Side chains at the interface of a minibinder and ribosomal protein uS8

The target was bacterial small ribosomal subunit protein uS8: MSRTDPIADFITVLRNGVRAGRTEVTFPHSRMNESIARLLGREGFIERVEVTNQPGKRRFRRKWLRVHLRYFDELRRDSPLSHIGRVSKPGLRVYRGHKELPPVRGGSGVRIVSTSQGVITDIEARRRGIGGEVLVEVW

The starting design was a helical minibinder of 64 residues: DARIASDLEFLARVPGAVRRREHFRRYARSVRRAGKGDAARRVLRRLGREDPIIEEMLRAFLAQ

Structure prediction before any mutation:
Amino acid sequence: MSRTDPIADFITVLRNGVRAGRTEVTFPHSRMNESIARLLGREGFIERVEVTNQPGKRRFRRKWLRVHLRYFDELRRDSPLSHIGRVSKPGLRVYRGHKELPPVRGGSGVRIVSTSQGVITDIEARRRGIGGEVLVEVW
Amino acid sequence: DARIASDLEFLARVPGAVRRREHFRRYARSVRRAGKGDAARRVLRRLGREDPIIEEMLRAFLAQ
């Protein structure tokens, strides 16, 4: 488990799960990764995300994200999640104003942006006239 | 064809029109490749009577 970039680790798990044709993947919970996953579901890249609790000793209680992956086909070879990449990194943060968020792939892709008003898509950030830290890019 | 109906309802919920159309384009190609084009057309017609977004998908499907 990487402690330096949990977002990068999470999206790697998503990417590998899709490439392997898995129906679901799990990852330790964080509010940031939950927010990212919920946006991915809303935008049609994954089926849904759940937060689950694991019962156990009090000091070992841990929440998990369970991500249900989506495919266009029964053989799970073709997923709406074609690409997901880390943009802002701990060693090189990327901040953009709302005018610096041009559409990804003509609008078929999205950026997920951490803003003062929450974690939102680049489309919503432009609509609100706000910018923020560009976390990931998806298409 | 309950699976196709579920897939179409999921796609109809995608809020961005450009992204929704791209997702549907890829879905349509996939179901045709699987030999399920006729089933998809039937479900699109059925659901499209009640949902203008699915009616748009039907028009795109028939136009190929």

The site on the target comprised a stretch from R42 to E47, a loop region from R70 to S82, and a glycine-rich segment from G106 to V110. It offered nonpolar surface at F45, F72 and P80, charged side chains such as E43, R70 and D78, and accessible backbone. The binder faced it mainly with its first two helices and the loop between them. All structures and binding outcomes here were predicted by computer, with designs ranked by a model's scoring of the interface, and none was measured.

Step 1 applied F10→E + R19→L to the starting design, the initial running best. In binder helix 1, F10 had rested against target G44, E47 and R70. In helix 2, R19 had formed a salt bridge with target E43, lain along F45 and S108, and hydrogen-bonded to the backbone of G107 and G109. The variant ranked far worse. The binder sat differently and neither new residue held a contact, suggesting that at least one of the originals had fixed its position.

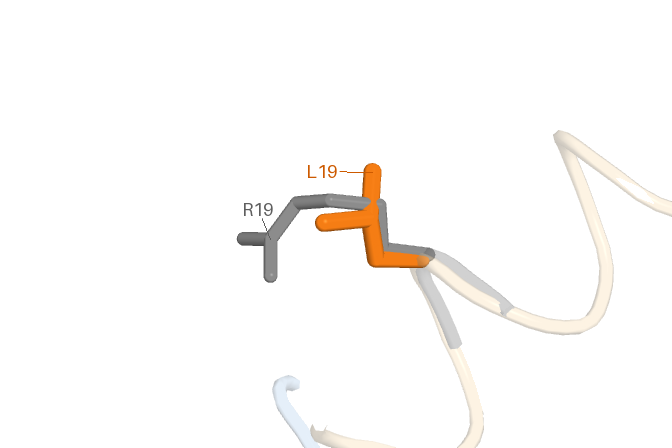
R19→L with the two binders overlaid, old side chain gray and new orange; target residues, blue in other close-ups, are too distant to appear. Throughout, dashed lines are the polar contacts of just the one model drawn; some don't hold up in repeat predictions, and the text doesn't count them.

Step 2 tried F10→Y + R26→L. F10 had covered target G44, E47 and R70, while R26, in helix 2, had touched target F72, paired with D78, and hydrogen-bonded to S82 and the S79 backbone. The predicted effect was negative. Y10 hydrogen-bonded to the target backbone at G44 and I46, but L26 kept only F72. Losing arginine's polar contacts may have outweighed anything the tyrosine added.

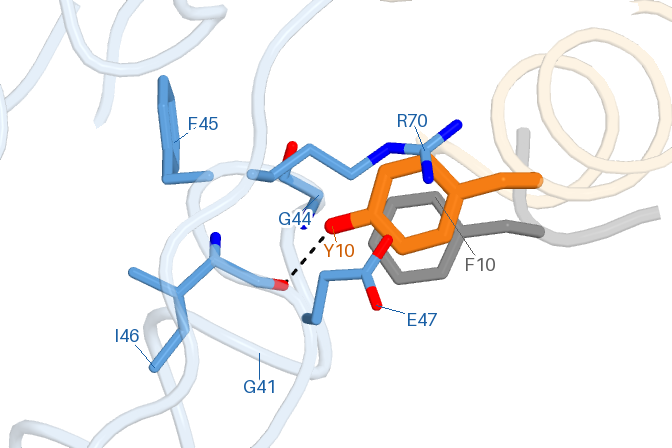
F10→Y beside target G44, I46, E47 and R70.

Step 3 was R19→K + R29→K, both in helix 2. R19 had linked target E43 to the glycine-rich loop, and R29 had no lasting partner. Predicted affinity was far lower, and the model could not place the binder reliably. Both swaps preserved charge, so arginine's reach and branched hydrogen-bonding group probably mattered, most plausibly at position 19.

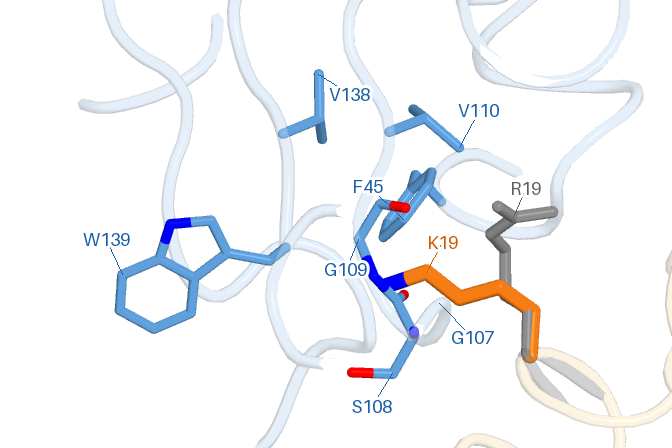
R19→K overlaid on the earlier pose, near target F45, G107, S108 and G109.

Step 4 combined F10→L + R26→K, replacing the ring over target G44, E47 and R70 and the arginine paired with target D78. It ranked lower. L10 only grazed the target. K26 reached target F72, P80 and S82 without the D78 salt bridge, and binder D7 lost its bridge to target R70. Either swap could have loosened the fit.

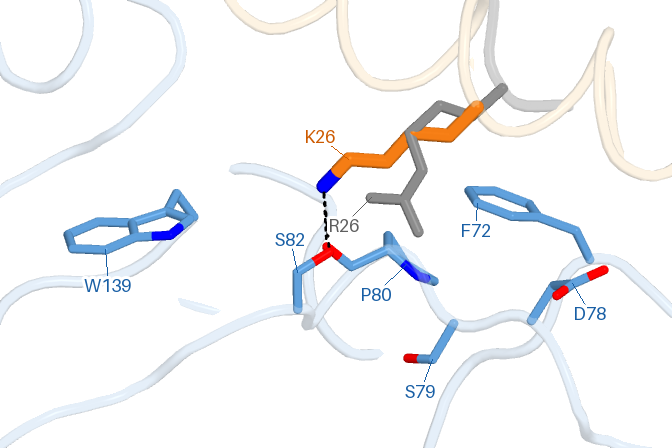
R26→K among target F72, D78, P80 and S82.

Step 5 made F10→Q + K36→Y. F10 had lain against target G44, E47 and R70, and K36, in helix 3, had paired with target E74. The result was far inferior by the score, with no dependable binding arrangement. Giving up aromatic packing and a salt bridge together was a likely cause.

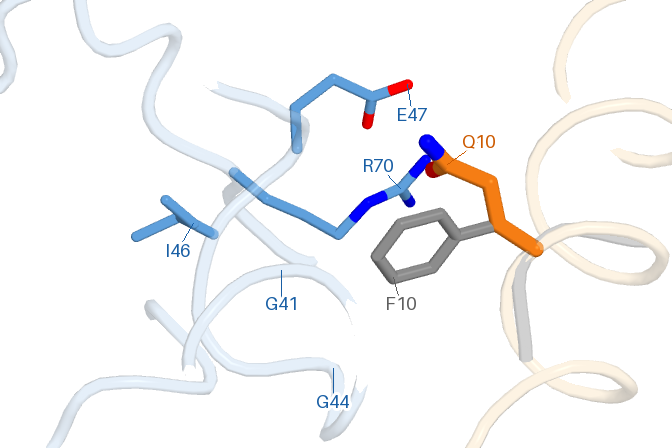
F10→Q overlaid on the earlier pose, near target G44, E47 and R70.

Step 6 introduced F10→E + R19→Y + R26→K, at residues whose target partners had included G44, E43 and D78, respectively. It ranked far lower. The binder shifted, leaving E10 and K26 without stable partners and putting Y19 against target G44 and R70. The tyrosine had taken over part of the patch vacated by F10, perhaps because that surface suited a flat ring.

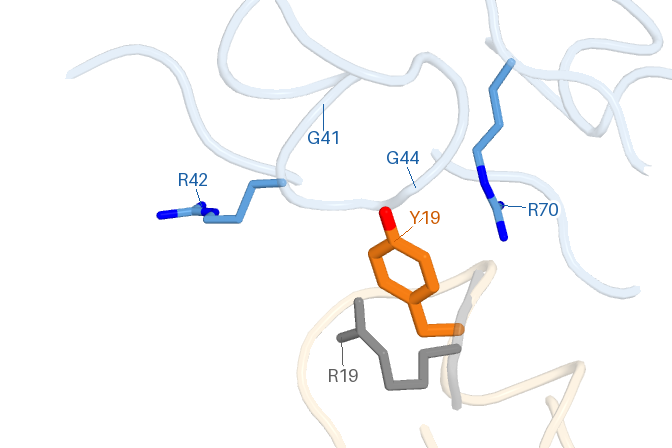
R19→Y with the two binders overlaid, near target R42, G44 and R70.

Step 7 tested S6→D + H23→L. S6, in helix 1, had made no regular contact. H23, in helix 2, had touched target G44 and F45 and hydrogen-bonded to the E43 and G44 backbone. The ranking was essentially unchanged, so neither swap was kept. D6 formed a salt bridge with target R70, and L23 settled against F72 and P80. These gains may have offset the lost hydrogen bonds.

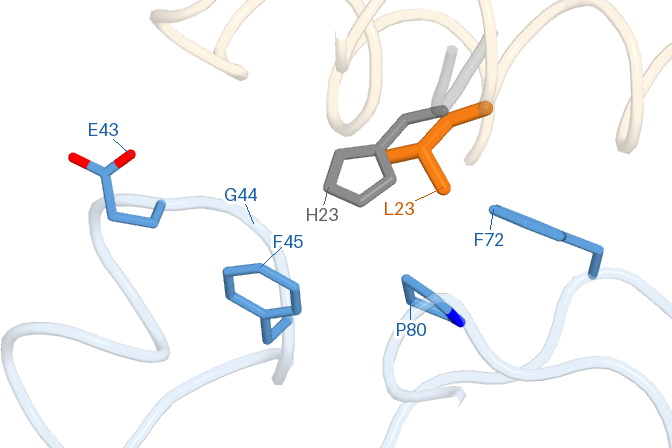
H23→L among target G44, F45, F72 and P80.

Step 8 was the single swap R19→A, shortening the side chain that had spanned target E43, F45 and the glycine-rich loop. Predicted affinity was lower. A19 merely brushed target E43. This isolated a contribution from the arginine, presumably the salt bridge, hydrogen bonds and packing that a methyl group could not supply.

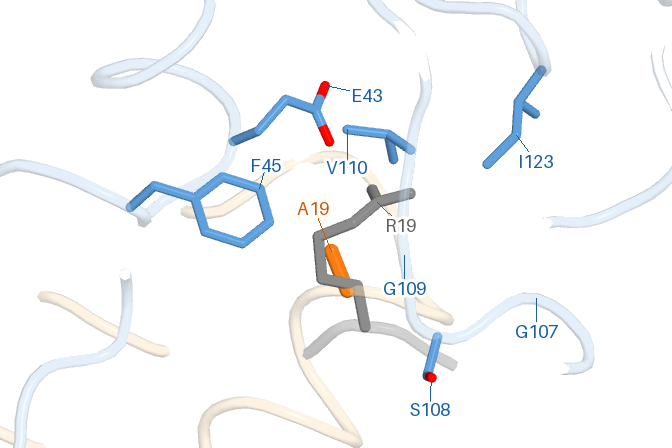
R19→A near target E43, F45 and S108.

Step 9 brought V18→A + H23→L + R41→L. V18, in helix 2, had touched target G107, H23 had engaged target E43 to F45, and binder R41, in helix 3, had no persistent contact. The predicted effect was strongly negative. A18 still met target G107 and L23 met G44 and P80, while binder R19 lost its packing against E43 and its bond to G109. These modest shifts did not clearly explain so large a drop.

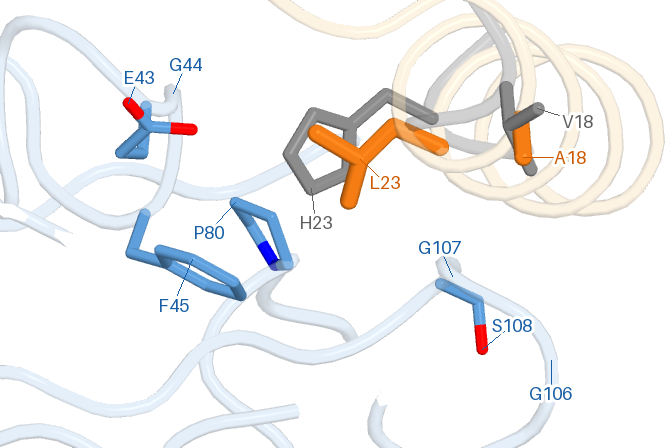
H23→L and V18→A with target G44, F45, P80 and G107.

Step 10, R19→E, reversed the charge of the residue paired with target E43. The design ranked far worse and could not be positioned with confidence. Since alanine had cost less, repulsion from E43 probably added to the loss of arginine's contacts.

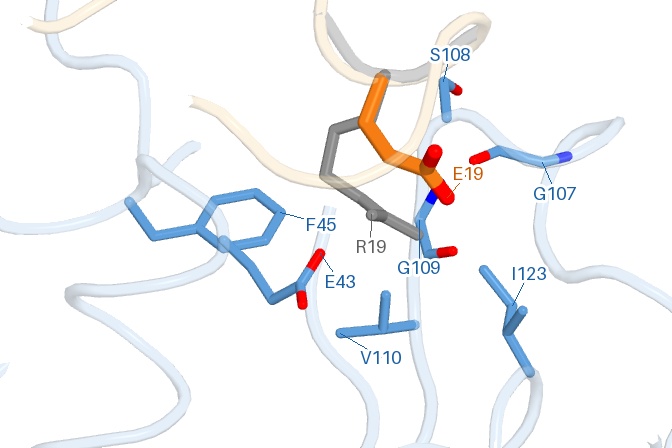
R19→E overlaid on the earlier pose, near target E43, F45 and S108.

Step 11 was V18→T, where valine had leaned on target G107. It ranked better and became the running best. T18 touched both target G107 and S108. Binder F10 also reached target I46, H23 reached F72, and R19 traded its backbone bond at G109 for one at E43. A less hydrophobic residue may have suited the exposed backbone of the target loop, although T18 itself showed no hydrogen bond to it.

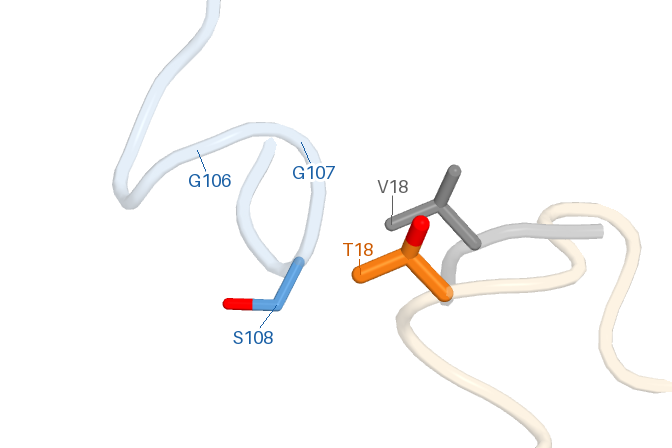
V18→T beside target G106, G107 and S108.

Step 12 added V14→I + E22→L + H23→F to the T18 design. V14, in the binder loop, had skimmed target E43 and G44, E22 in helix 2 no longer had a partner, and H23 lay against target F72 and P80. Predicted affinity was higher, and all three swaps were carried forward. I14 pressed against target E43 and G44, L22 grazed S108, and F23 nestled among F45, F72 and P80. Fuller nonpolar packing was the likely reason, though no single swap could be credited.

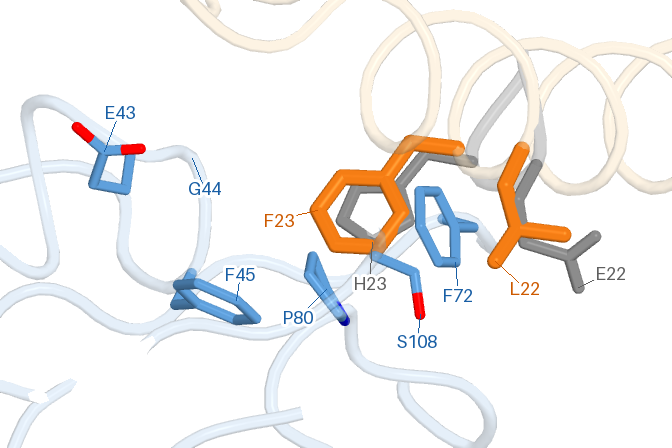
H23→F and E22→L with target F45, F72, P80 and S108.

Step 13 tried F10→Q + P15→E. F10 had covered target G44, E47 and R70, and P15, in the binder loop, had touched target E43. This variant ranked far lower. Q10 hydrogen-bonded to target E47 and R70, while binder D7 lost its salt bridge. E15 paired with target R42 and R127 but also approached the acidic E43 and E124. The new polar contacts apparently could not repay the lost ring and the crowding of like charges.

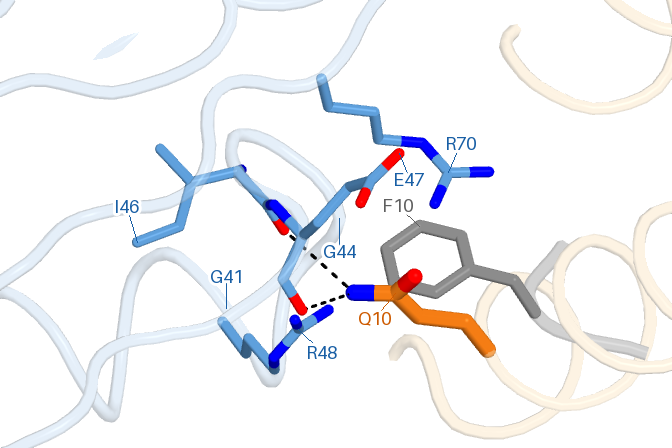
F10→Q beside target G44, E47 and R70.

Step 14 made P15→E + R19→L + R26→F. P15 and R19 had both met target E43, R19 also reaching F45 and S108, and R26 had engaged target F72, D78 and S79. By the score it was far inferior, and no reliable complex emerged. Removing both arginines and adding an acid probably spoiled the charge match with target E43 and D78.

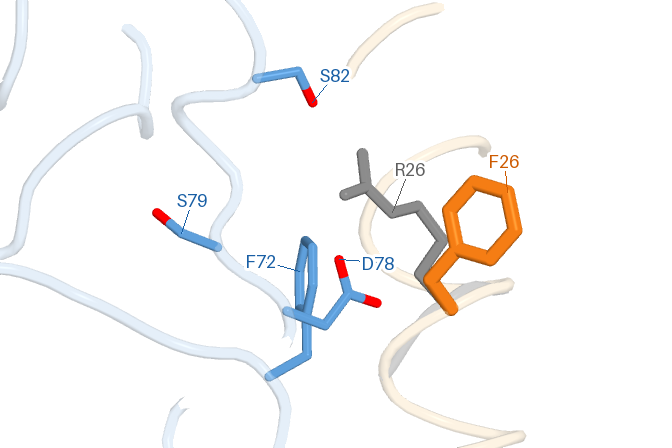
R26→F overlaid on the earlier pose, near target F72, D78, S79 and S82.

Step 15 was A2→P + G16→S, at the start of helix 1 and in the binder loop, where neither residue had held a target contact. The predicted effect was positive, and both swaps joined the running best. P2 stayed off the interface, S16 lightly touched target G107, and binder T18 regained target S108. The contacts explained little, though the swaps may have steadied the binder's own backbone.

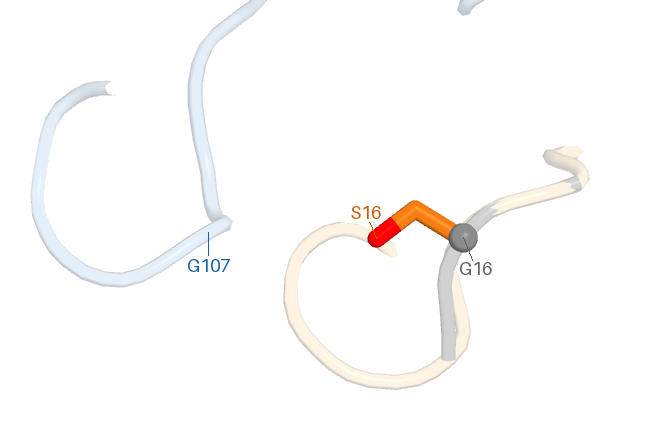
G16→S beside target G107.

Step 16 combined D7→N + I14→L + F23→Y. D7, in helix 1, had paired with target R70, I14 had rested on G44, and F23 had sat among F45, F72 and P80. Predicted affinity was much lower. N7 lost the salt bridge and L14 made only glancing contact, while Y23 kept the same neighbors. The first two changes were plausible causes, but a hydroxyl in a nonpolar patch might also have carried a cost.

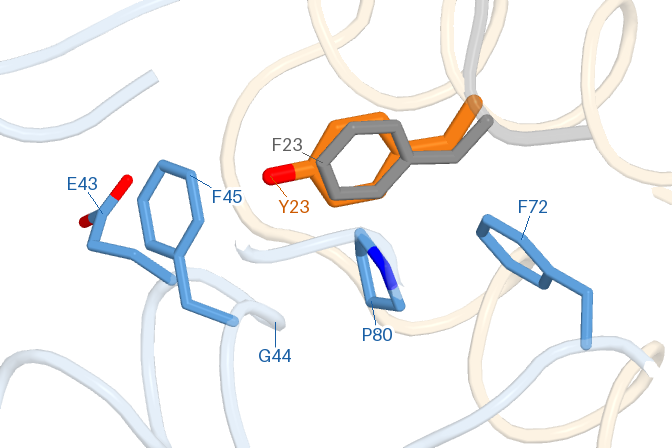
F23→Y among target F45, F72 and P80.

Step 17 made I14→L alone, at the residue resting on target G44. It ranked worse. L14 only skimmed target E43 and G44, binder D7 lost its bridge to target R70, and binder F10 lost target E47. Isoleucine's branching near the backbone seemed to fit this spot more snugly. The drop was smaller than in step 16, implying that the other swaps there had added to the loss.

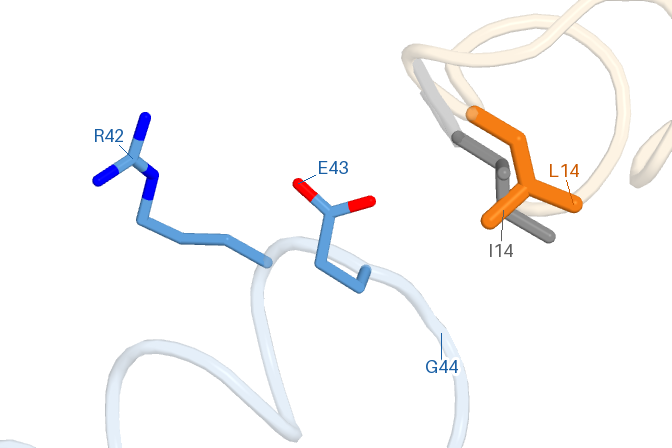
I14→L beside target R42, E43 and G44.

Step 18 tested S16→Q + S30→A. S16 had grazed target G107, and S30, in helix 2, had touched target F72 and D73 and hydrogen-bonded to the F72 backbone. The variant ranked about level, and the running best stood. Q16 gained a hydrogen bond to the target backbone at G107, while A30 kept the packing without the bond, so the changes may have cancelled.

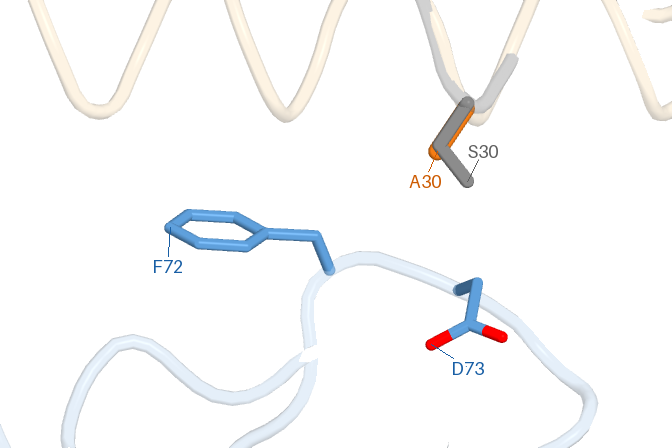
S30→A beside target F72 and D73.

Step 19 was T18→A, where threonine had lain against target G107 and S108. Predicted affinity was about the same, and T18 stayed. A18 made only light contact with target G106 to S108. Threonine's hydroxyl thus appeared dispensable here, and the gain in step 11 may have owed more to removing valine.

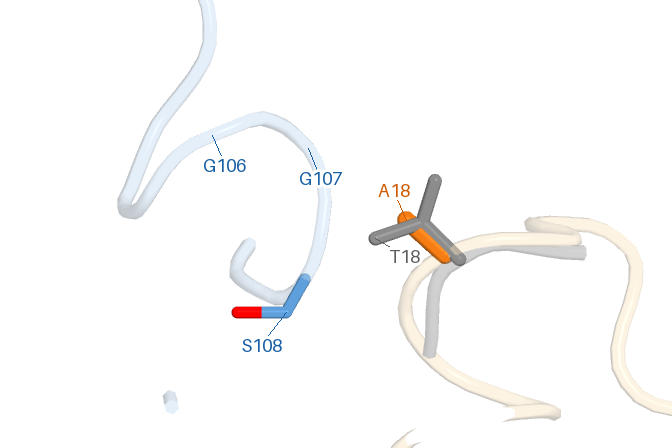
T18→A beside target G106, G107 and S108.

The overall best was the design from step 15, carrying A2→P + V14→I + G16→S + V18→T + E22→L + H23→F. It ranked far higher than the start, and its interface was predicted with confidence. Its sequence was: DPRIASDLEFLARIPSATRRRLFFRRYARSVRRAGKGDAARRVLRRLGREDPIIEEMLRAFLAQ

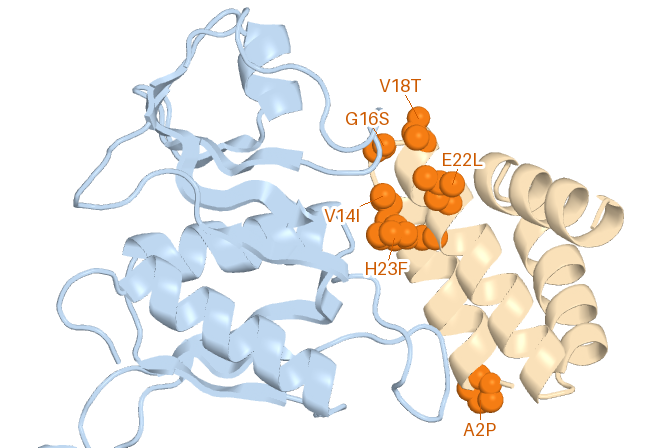
The final complex, with the target pale blue, the binder pale orange, and side chains that differ from the start as orange spheres.

Against this target, the predictions favored a binder with aromatic packing flanked by charge pairs. Binder F10 covered target G44, I46, E47 and R70, while F23 lay among F45, F72 and P80, with Y27 also against F72. Binder R19 and R26 joined salt bridges, to target E43 and D78 respectively, with hydrogen bonds to the target backbone. At the edges, binder D7 paired with target R70 and binder K36 with target E74. The predictions also favored isoleucine over leucine at binder position 14, and accepted threonine or alanine at 18.

They disfavored shortening R19 and, even more, reversing its charge. Every variant that replaced binder F10 or R26, or put an acid at position 15 near target E43, also ranked lower, although those swaps always came with others. Variants with lysine in place of an interface arginine ranked lower too, so the predictions appeared to reward side-chain shape as well as matching charge.